The target is 4a-hydroxytetrahydrobiopterin dehydratase from Aspergillus. The site is a mostly helical surface that mixes hydrophobic and charged side chains, and the binder is a 113-residue nanobody, numbered sequentially rather than by an antibody scheme. All structures and binding effects here come from computation, not measurement.

Target sequence: MASTNAAQWSEGTDHAEADPLLNTLLQQGWQLNDDANAIRKYFRFNTYTKVMDYANCIAIKSKRANHHSELTLKARSVTVLWTTHVPKGLSMKDLRMAEFCEMAAKEMVLAVEGGQEEECGPCGG

Starting nanobody: EVQLVESGGGVVQPGGSLRLSCVASRITVSGRFWAWYRQTPGNQRDWLATIISDEKKFYADSVKGRFTVSRDNAKNTVYLQMNSLRPEDTALYYCRDFAYDYWGQGTLVTVSS

A model of the two together, with the target as the first chain:
Amino acid sequence: MASTNAAQWSEGTDHAEADPLLNTLLQQGWQLNDDANAIRKYFRFNTYTKVMDYANCIAIKSKRANHHSELTLKARSVTVLWTTHVPKGLSMKDLRMAEFCEMAAKEMVLAVEGGQEEECGPCGG
Amino acid sequence: EVQLVESGGGVVQPGGSLRLSCVASRITVSGRFWAWYRQTPGNQRDWLATIISDEKKFYADSVKGRFTVSRDNAKNTVYLQMNSLRPEDTALYYCRDFAYDYWGQGTLVTVSS
């Protein structure tokens, strides 16, 4: 199962606070990247309008938190990646923003539960 | 300092209606996302409704079709119109700016015969 012990924490991260939160996020479907310094999750939505509404929610919170993600938007999905560049690593800001992403997907812009990341098949319109 | 003040709660019979208000100070209602929650003793707060814009509103299944969220930017106020109230809607109701973790004191709604 997922483990928090492999994370490459940003310098200054309080591991006692961060480890349980990361473990919860991994259980919620977030994944560490190969360098273990970022977390990433794929969210599926029934409509493009919900995709854009979700992206706007994240953008607004990111601006107020002064912490920004990498977002990949497709017709029915948003993939969100959080990492900290200075100091390089995974930080509490990354985890708190991922926590926000969970809340927004569940309680504001309703994502499809249990959606799996898929490649677009024959895109016929 | 940001303040959110909820009002409009009270005692109402089943099937009745109430309109809750949330007046914001030190921030504008426009350009922000707003949500309503409710809480019963011993439980976590339950999300009810979110307004992103006048044309984009979301509701929990338990209240969809009965509750409507809206806003009046001129009065800097967010509203929750509650119709067809049921005893299980009895709770303390809160509004929240989605981007801030700030809660007011709430307004109590009691639905009883």
């Amino acid at each position: 199962m997922a483990s928090t012990n492999a994370a490459q924490w940003s310098e200054g991260t309080d591991h006692a606070e961060a480890d349980p939160l990361l473990n919860t996020l991994l259980q919620q479907g977030w994944q560490l990247n190969d360098d273990a310094n970022a977390i990433r999750k794929y969210f599926r939505f029934n409509t493009y309008t919900k995709v854009m509404d979700y992206a706007n929610c994240i953008a607004i919170k990111s601006k107020r938190a002064n912490h920004h993600s990498e977002l990949t938007l497709k017709a029915r999905s948003v993939t969100v990646l959080w990492t900290t560049h200075v100091p390089k690593g995974l930080s509490m800001k990354d985890l708190r923003m991922a926590e926000f992403c969970e809340m927004a997907a569940k309680e504001m812009v309703l994502a499809v539960e249990g959606g799996q990341e898929e490649e677009c098949g024959p895109c016929g319109g | 300092e940001v303040q959110l003040v909820e009002s409009g709660g009270g005692v109402v019979q089943p099937g009745g209606s109430l309109r809750l208000s949330c007046v914001a100070s030190r921030i504008t209602v426009s350009g922000r996302f707003w949500a309503w929650y409710r809480q019963t003793p011993g439980n976590q707060r339950d999300w009810l409704a979110t307004i992103i814009s006048d044309e984009k509103k979301f509701y929990a299944d338990s209240v969809k079709g009965r509750f409507t969220v809206s806003r009046d930017n001129a009065k800097n106020t967010v509203y929750l119109q509650m119709n067809s109230l049921r005893p299980e809607d009895t709770a303390l109701y809160y509004c929240r700016d989605f981007a801030y973790d700030y809660w007011g004191q709430g307004t109590l709604v009691t639905v009883s015969s």

Each candidate is made from the best design so far, which I call the reference, and is compared with it. Mutations are always in the binder.

The first candidate is G31T/D97P, in CDR1 and CDR3. The starting design has no reliable pose, so neither old residue has known contacts. Predicted binding trails the reference. The variant cannot be placed reliably either, and the two mutations cannot be judged separately.

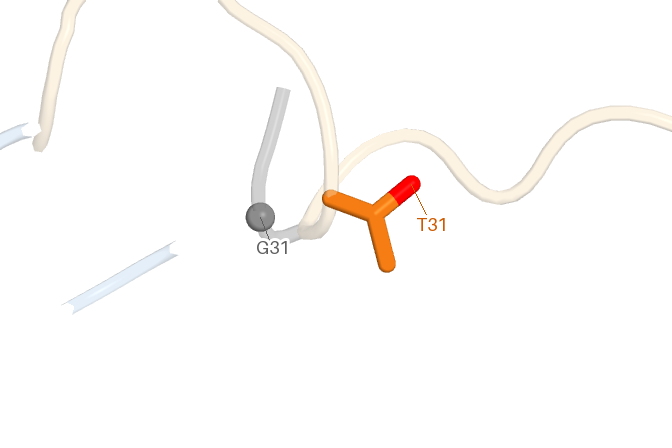
G31T, with the old binder laid onto the new pose and no target residue near enough to draw; close-ups show old side chains in gray, new ones in orange and target residues in blue. In every panel, a dashed line is a polar contact in that particular model; the text follows the consensus of the predictions, so the two can differ.

T50M replaces a CDR2 threonine whose contacts are likewise unknown. As far as predicted binding goes, it is detrimental. There is still no trustworthy pose to explain why.

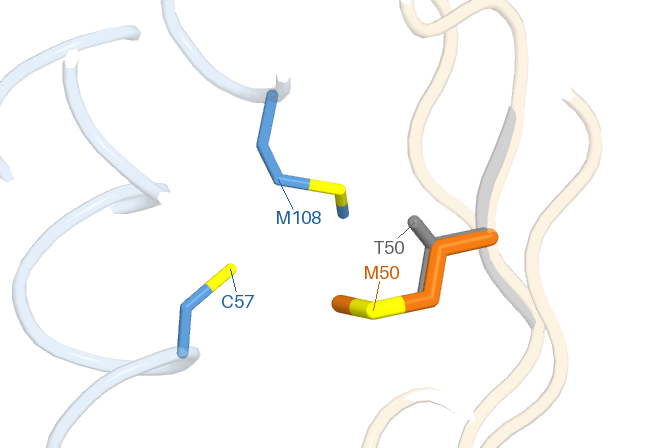
T50M near target Cys57 and Met108, with the old binder laid onto the new pose.

Y100F removes the hydroxyl from a CDR3 tyrosine, again with no contacts to go on. The model expects improved binding, and this becomes the reference. A credible pose now emerges, with binder Phe100 against target Arg64. Aromatic rings often lie well along arginine, though that does not explain the preference over tyrosine.

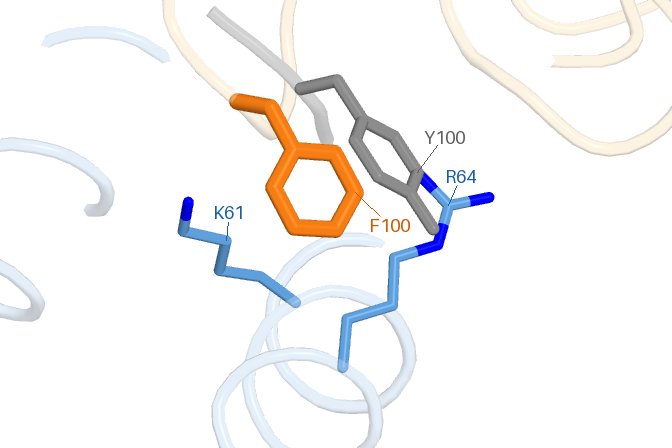
Y100F with target Lys61 and Arg64.

F33Y adds a hydroxyl to a CDR1 ring that packs against target Cys57, Ile60 and Met108. Predicted binding falls short of the reference. The pose becomes uncertain, perhaps because this hydrophobic patch has no room or partner for a hydroxyl.

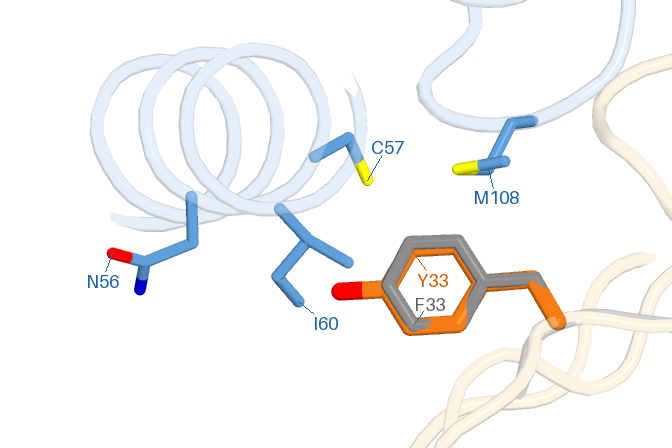
F33Y laid onto the earlier pose, with target Asn56, Cys57, Ile60 and Met108.

F100D puts an acid in place of the ring resting on target Arg64. The predicted effect is about neutral, so the reference stays. Asp100 makes no lasting contact, not even a salt bridge to the arginine. Binder Ile52 gains target Cys57, while binder Phe98 loses the target's own Phe100. The ring on Arg64 seems dispensable.

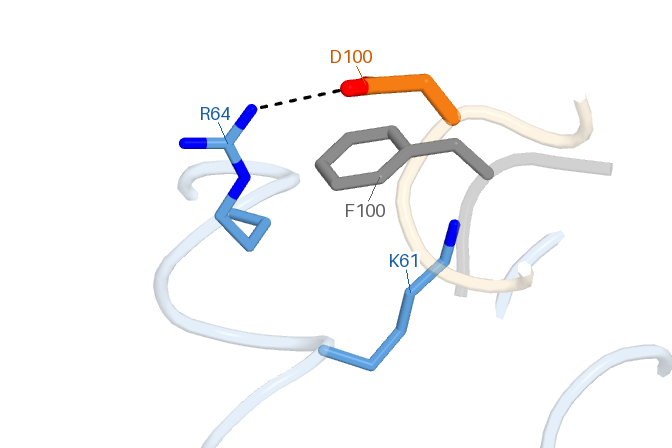
F100D with target Lys61 and Arg64.

G31F/F100L changes a CDR1 glycine with no stable contact along with that same ring on target Arg64. The model expects greatly diminished binding. No dependable pose remains. Losing glycine's flexibility could distort CDR1, but neither mutation is tested alone.

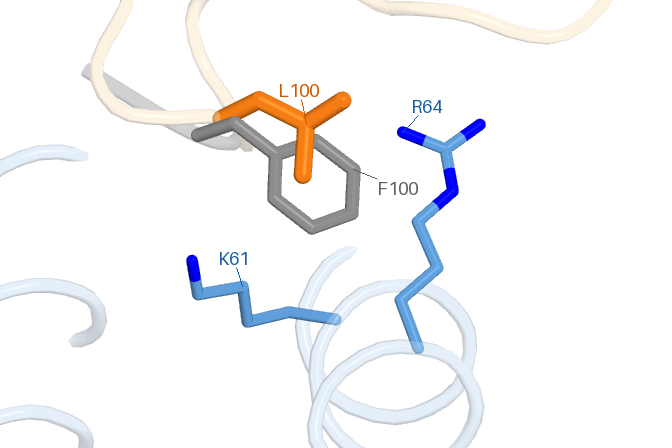
F100L laid onto the earlier pose, with target Lys61 and Arg64.

F33V shrinks the side chain that meets target Cys57, Ile60 and Met108. Predicted binding lags far behind the reference. The model cannot settle on a pose, and valine is probably too short to fill the ring's space.

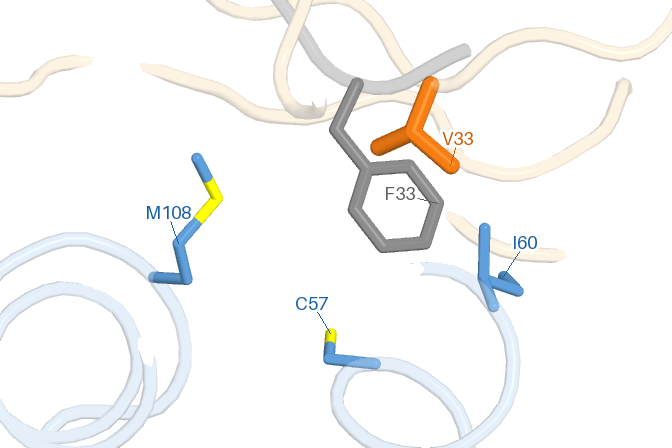
F33V with target Cys57, Ile60 and Met108.

I52V/F58Y alters two CDR2 residues: Ile52 touches target Met108, and Phe58 touches Met108, Val109 and Leu110. The pair is predicted to be beneficial and is carried forward. Val52 only grazes target Asp53 and Met108. Tyr58 gives up Leu110, keeps the other two, adds Lys50 and Asp53, and hydrogen bonds to Asp53. Binder Arg32 also no longer sits close to the like-charged target Arg64. The hydrogen bond is a plausible cause, but the gain belongs to the pair.

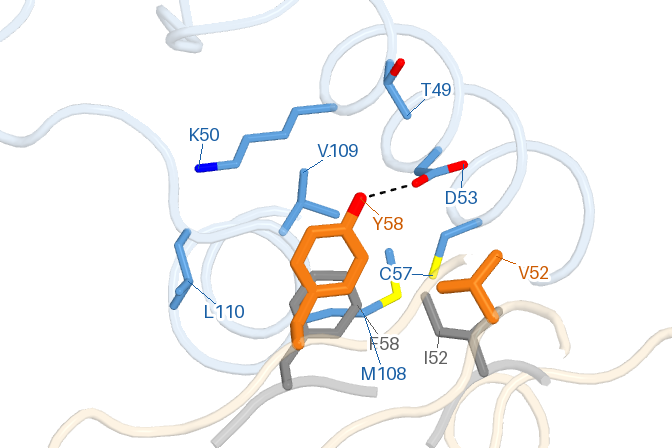
I52V/F58Y with target Thr49, Lys50, Asp53, Cys57, Met108, Val109 and Leu110.

K56Y replaces a CDR2 lysine that packs against target Asp53 and forms a salt bridge with it. The model expects essentially unaltered binding, and the reference stays. Tyr56 leans on target Thr49 instead. Either that compensates, or the salt bridge is worth little.

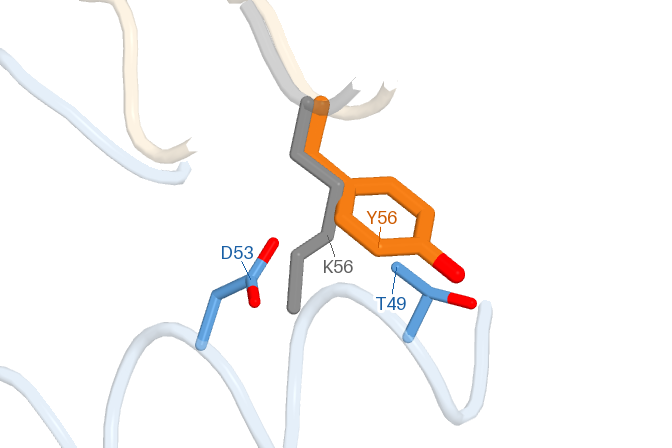
K56Y with target Thr49 and Asp53.

F98A strips a CDR3 ring that contacts target Cys57, Phe100, Met103, Ala104, Glu107 and Met108. Predicted binding is weaker than the reference's. The pose is no longer reliable, which suggests that the ring anchors the binder.

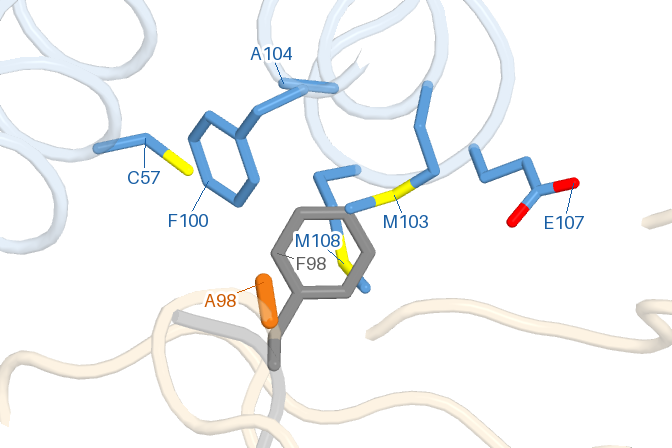
F98A with target Cys57, Phe100, Met103, Ala104, Glu107 and Met108.

F98S puts a small polar residue in place of the same ring, amid the same neighbors. For predicted binding it is severely detrimental. Again there is no firm pose. Serine presumably leaves the same hole as alanine while adding a hydroxyl to greasy surroundings.

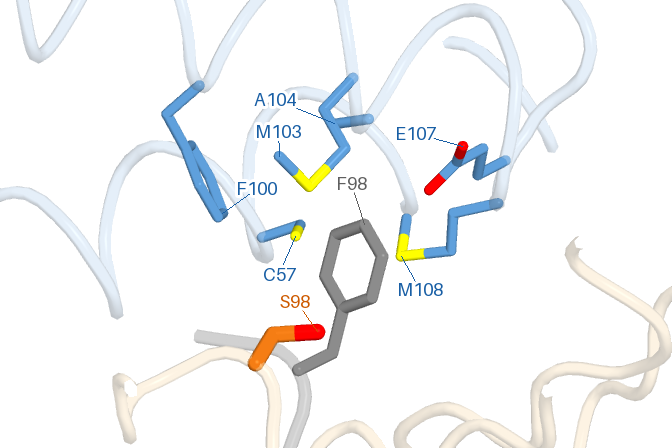
F98S laid onto the earlier pose, with target Cys57, Phe100, Met103, Ala104, Glu107 and Met108.

F33M swaps in a flexible chain for a ring that now touches target Asn56 as well as Cys57, Ile60 and Met108. The model expects much weaker binding. It finds no convincing pose, so hydrophobicity alone seems insufficient here.

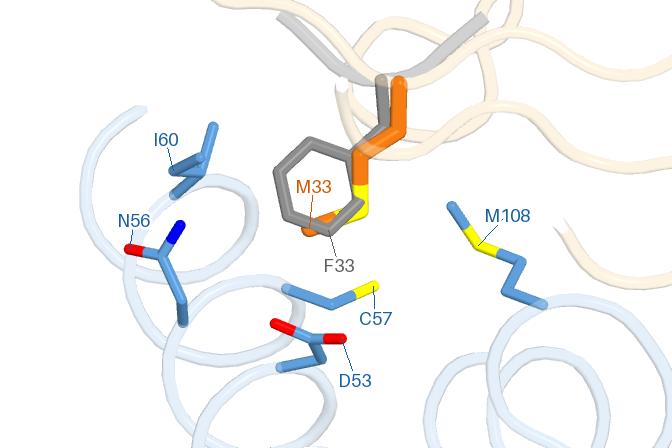
F33M with target Asp53, Asn56, Cys57, Ile60 and Met108.

A99V enlarges a CDR3 residue that packs against target Ile60 and Lys61, with a backbone hydrogen bond to Lys61. Predicted binding surpasses the reference, and the mutation is kept. Val99 has the same contacts, while binder Phe33 loses target Asn56 and binder Lys56 loses its salt bridge. The contacts do not explain the gain, though valine may fill the space more snugly.

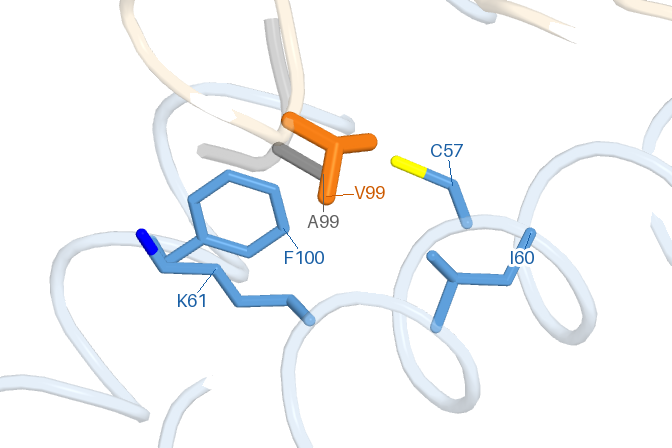
A99V with target Cys57, Ile60, Lys61 and Phe100.

K56N replaces the lysine, which at this point only rests on target Thr49. The model rates it beneficial for binding, making it the new reference. Binder Asn56 packs against target Asp53 and hydrogen bonds to it, and binder Val52 gains packing there too. A short amide probably fits beside this aspartate better than the longer lysine or tyrosine.

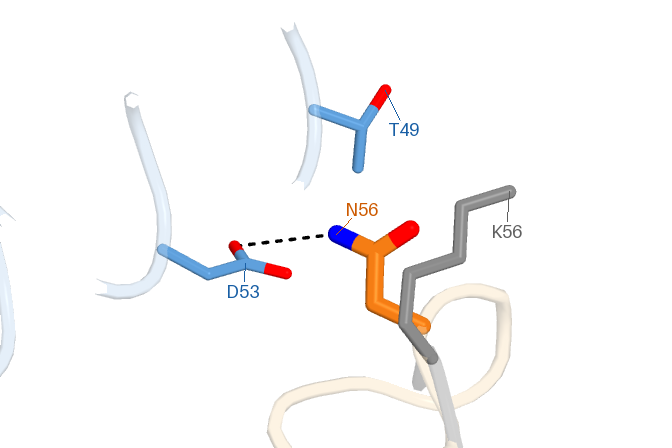
K56N with target Thr49 and Asp53.

F33L tries a branched chain where the ring contacts target Asn56, Cys57, Ile60 and Met108. The model expects diminished binding. The pose survives, but Leu33 reaches only Cys57 and Met108, and binder Val99 loses its backbone hydrogen bond to target Lys61. With tyrosine, valine and methionine also faring poorly, this spot appears to need phenylalanine's flat, nonpolar shape.

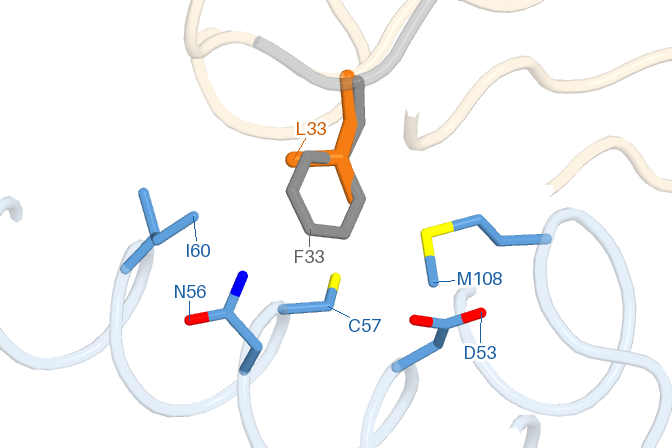
F33L with target Asp53, Asn56, Cys57, Ile60 and Met108.

E55D shortens a CDR2 acid that has no persistent target contact. Predicted binding exceeds the reference, so it is carried forward. Asp55 makes no persistent contact either. An effect on loop shape is possible, but the contacts offer no explanation.

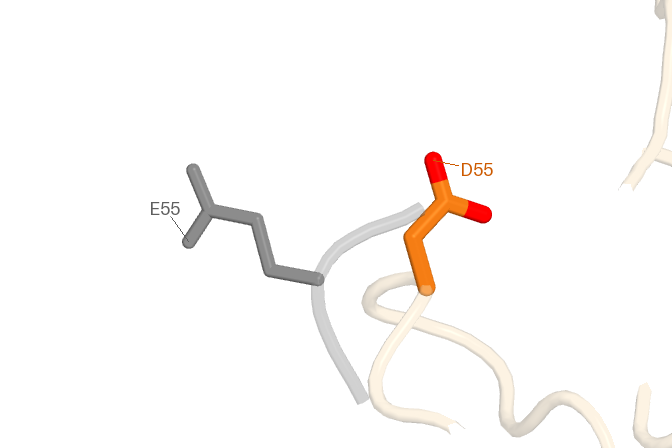
E55D, with the old binder laid onto the new pose and no target residue near enough to draw.

Y58M removes the tyrosine that touches target Lys50, Asp53, Met108 and Val109 and hydrogen bonds to Asp53. It is strongly detrimental to predicted binding. Met58 contacts only target Met108, Val109 and Leu110. Binder Asn56 also stops packing on target Asp53, and binder Arg96 on target Met103. Binder Phe100 gains target Ile60 and binder Asp54 escapes its like-charge contact with Asp53, but evidently neither compensates. Tyrosine seems valuable because it spans both the hydrophobic patch and the aspartate.

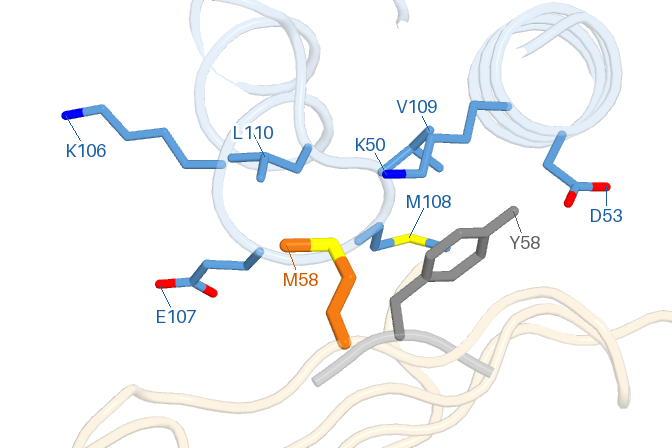
Y58M with target Lys50, Asp53, Lys106, Glu107, Met108, Val109 and Leu110.

The best design overall is I52V/E55D/K56N/F58Y/A99V/Y100F. It has a confidently modelled interface and is predicted to bind far better than the start.

Final nanobody: EVQLVESGGGVVQPGGSLRLSCVASRITVSGRFWAWYRQTPGNQRDWLATIVSDDNKYYADSVKGRFTVSRDNAKNTVYLQMNSLRPEDTALYYCRDFVFDYWGQGTLVTVSS

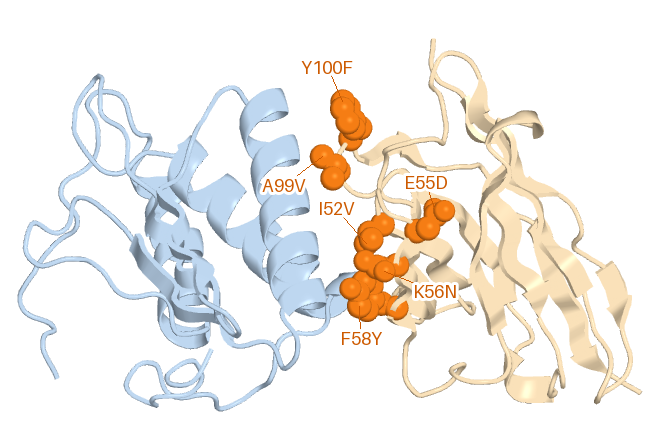
The final complex, with the target in pale blue, the binder in pale orange and the side chains that differ from the start as orange spheres.

For this target, the predictions favor phenylalanine at binder positions 33 and 98, covering the hydrophobic surface around target Cys57, Ile60, Phe100, Met103 and Met108. Beside them, they prefer valine to alanine at binder position 99, against target Ile60 and Lys61. At target Asp53 they favor neutral hydrogen bond donors, namely binder Asn56 and Tyr58, the latter introduced together with Val52. Binder position 100 is more forgiving, with phenylalanine ahead of tyrosine and aspartate about level with phenylalanine. Aspartate is preferred to glutamate at 55, for no visible reason.

Target Glu107 is also heavily engaged in the model. Binder Arg96 forms a salt bridge with it, framework Tyr37 hydrogen bonds to it, and Trp47 and Thr50 bond to its backbone. Of these, only Thr50 is tested, and only before a pose exists. Binder Asp54 still lies near the like-charged target Asp53, at an untested cost.

The predictions argue most clearly against smaller, more flexible or more polar replacements for binder Phe33, small residues in place of Phe98, and trading Tyr58 for a side chain that cannot hydrogen bond to target Asp53.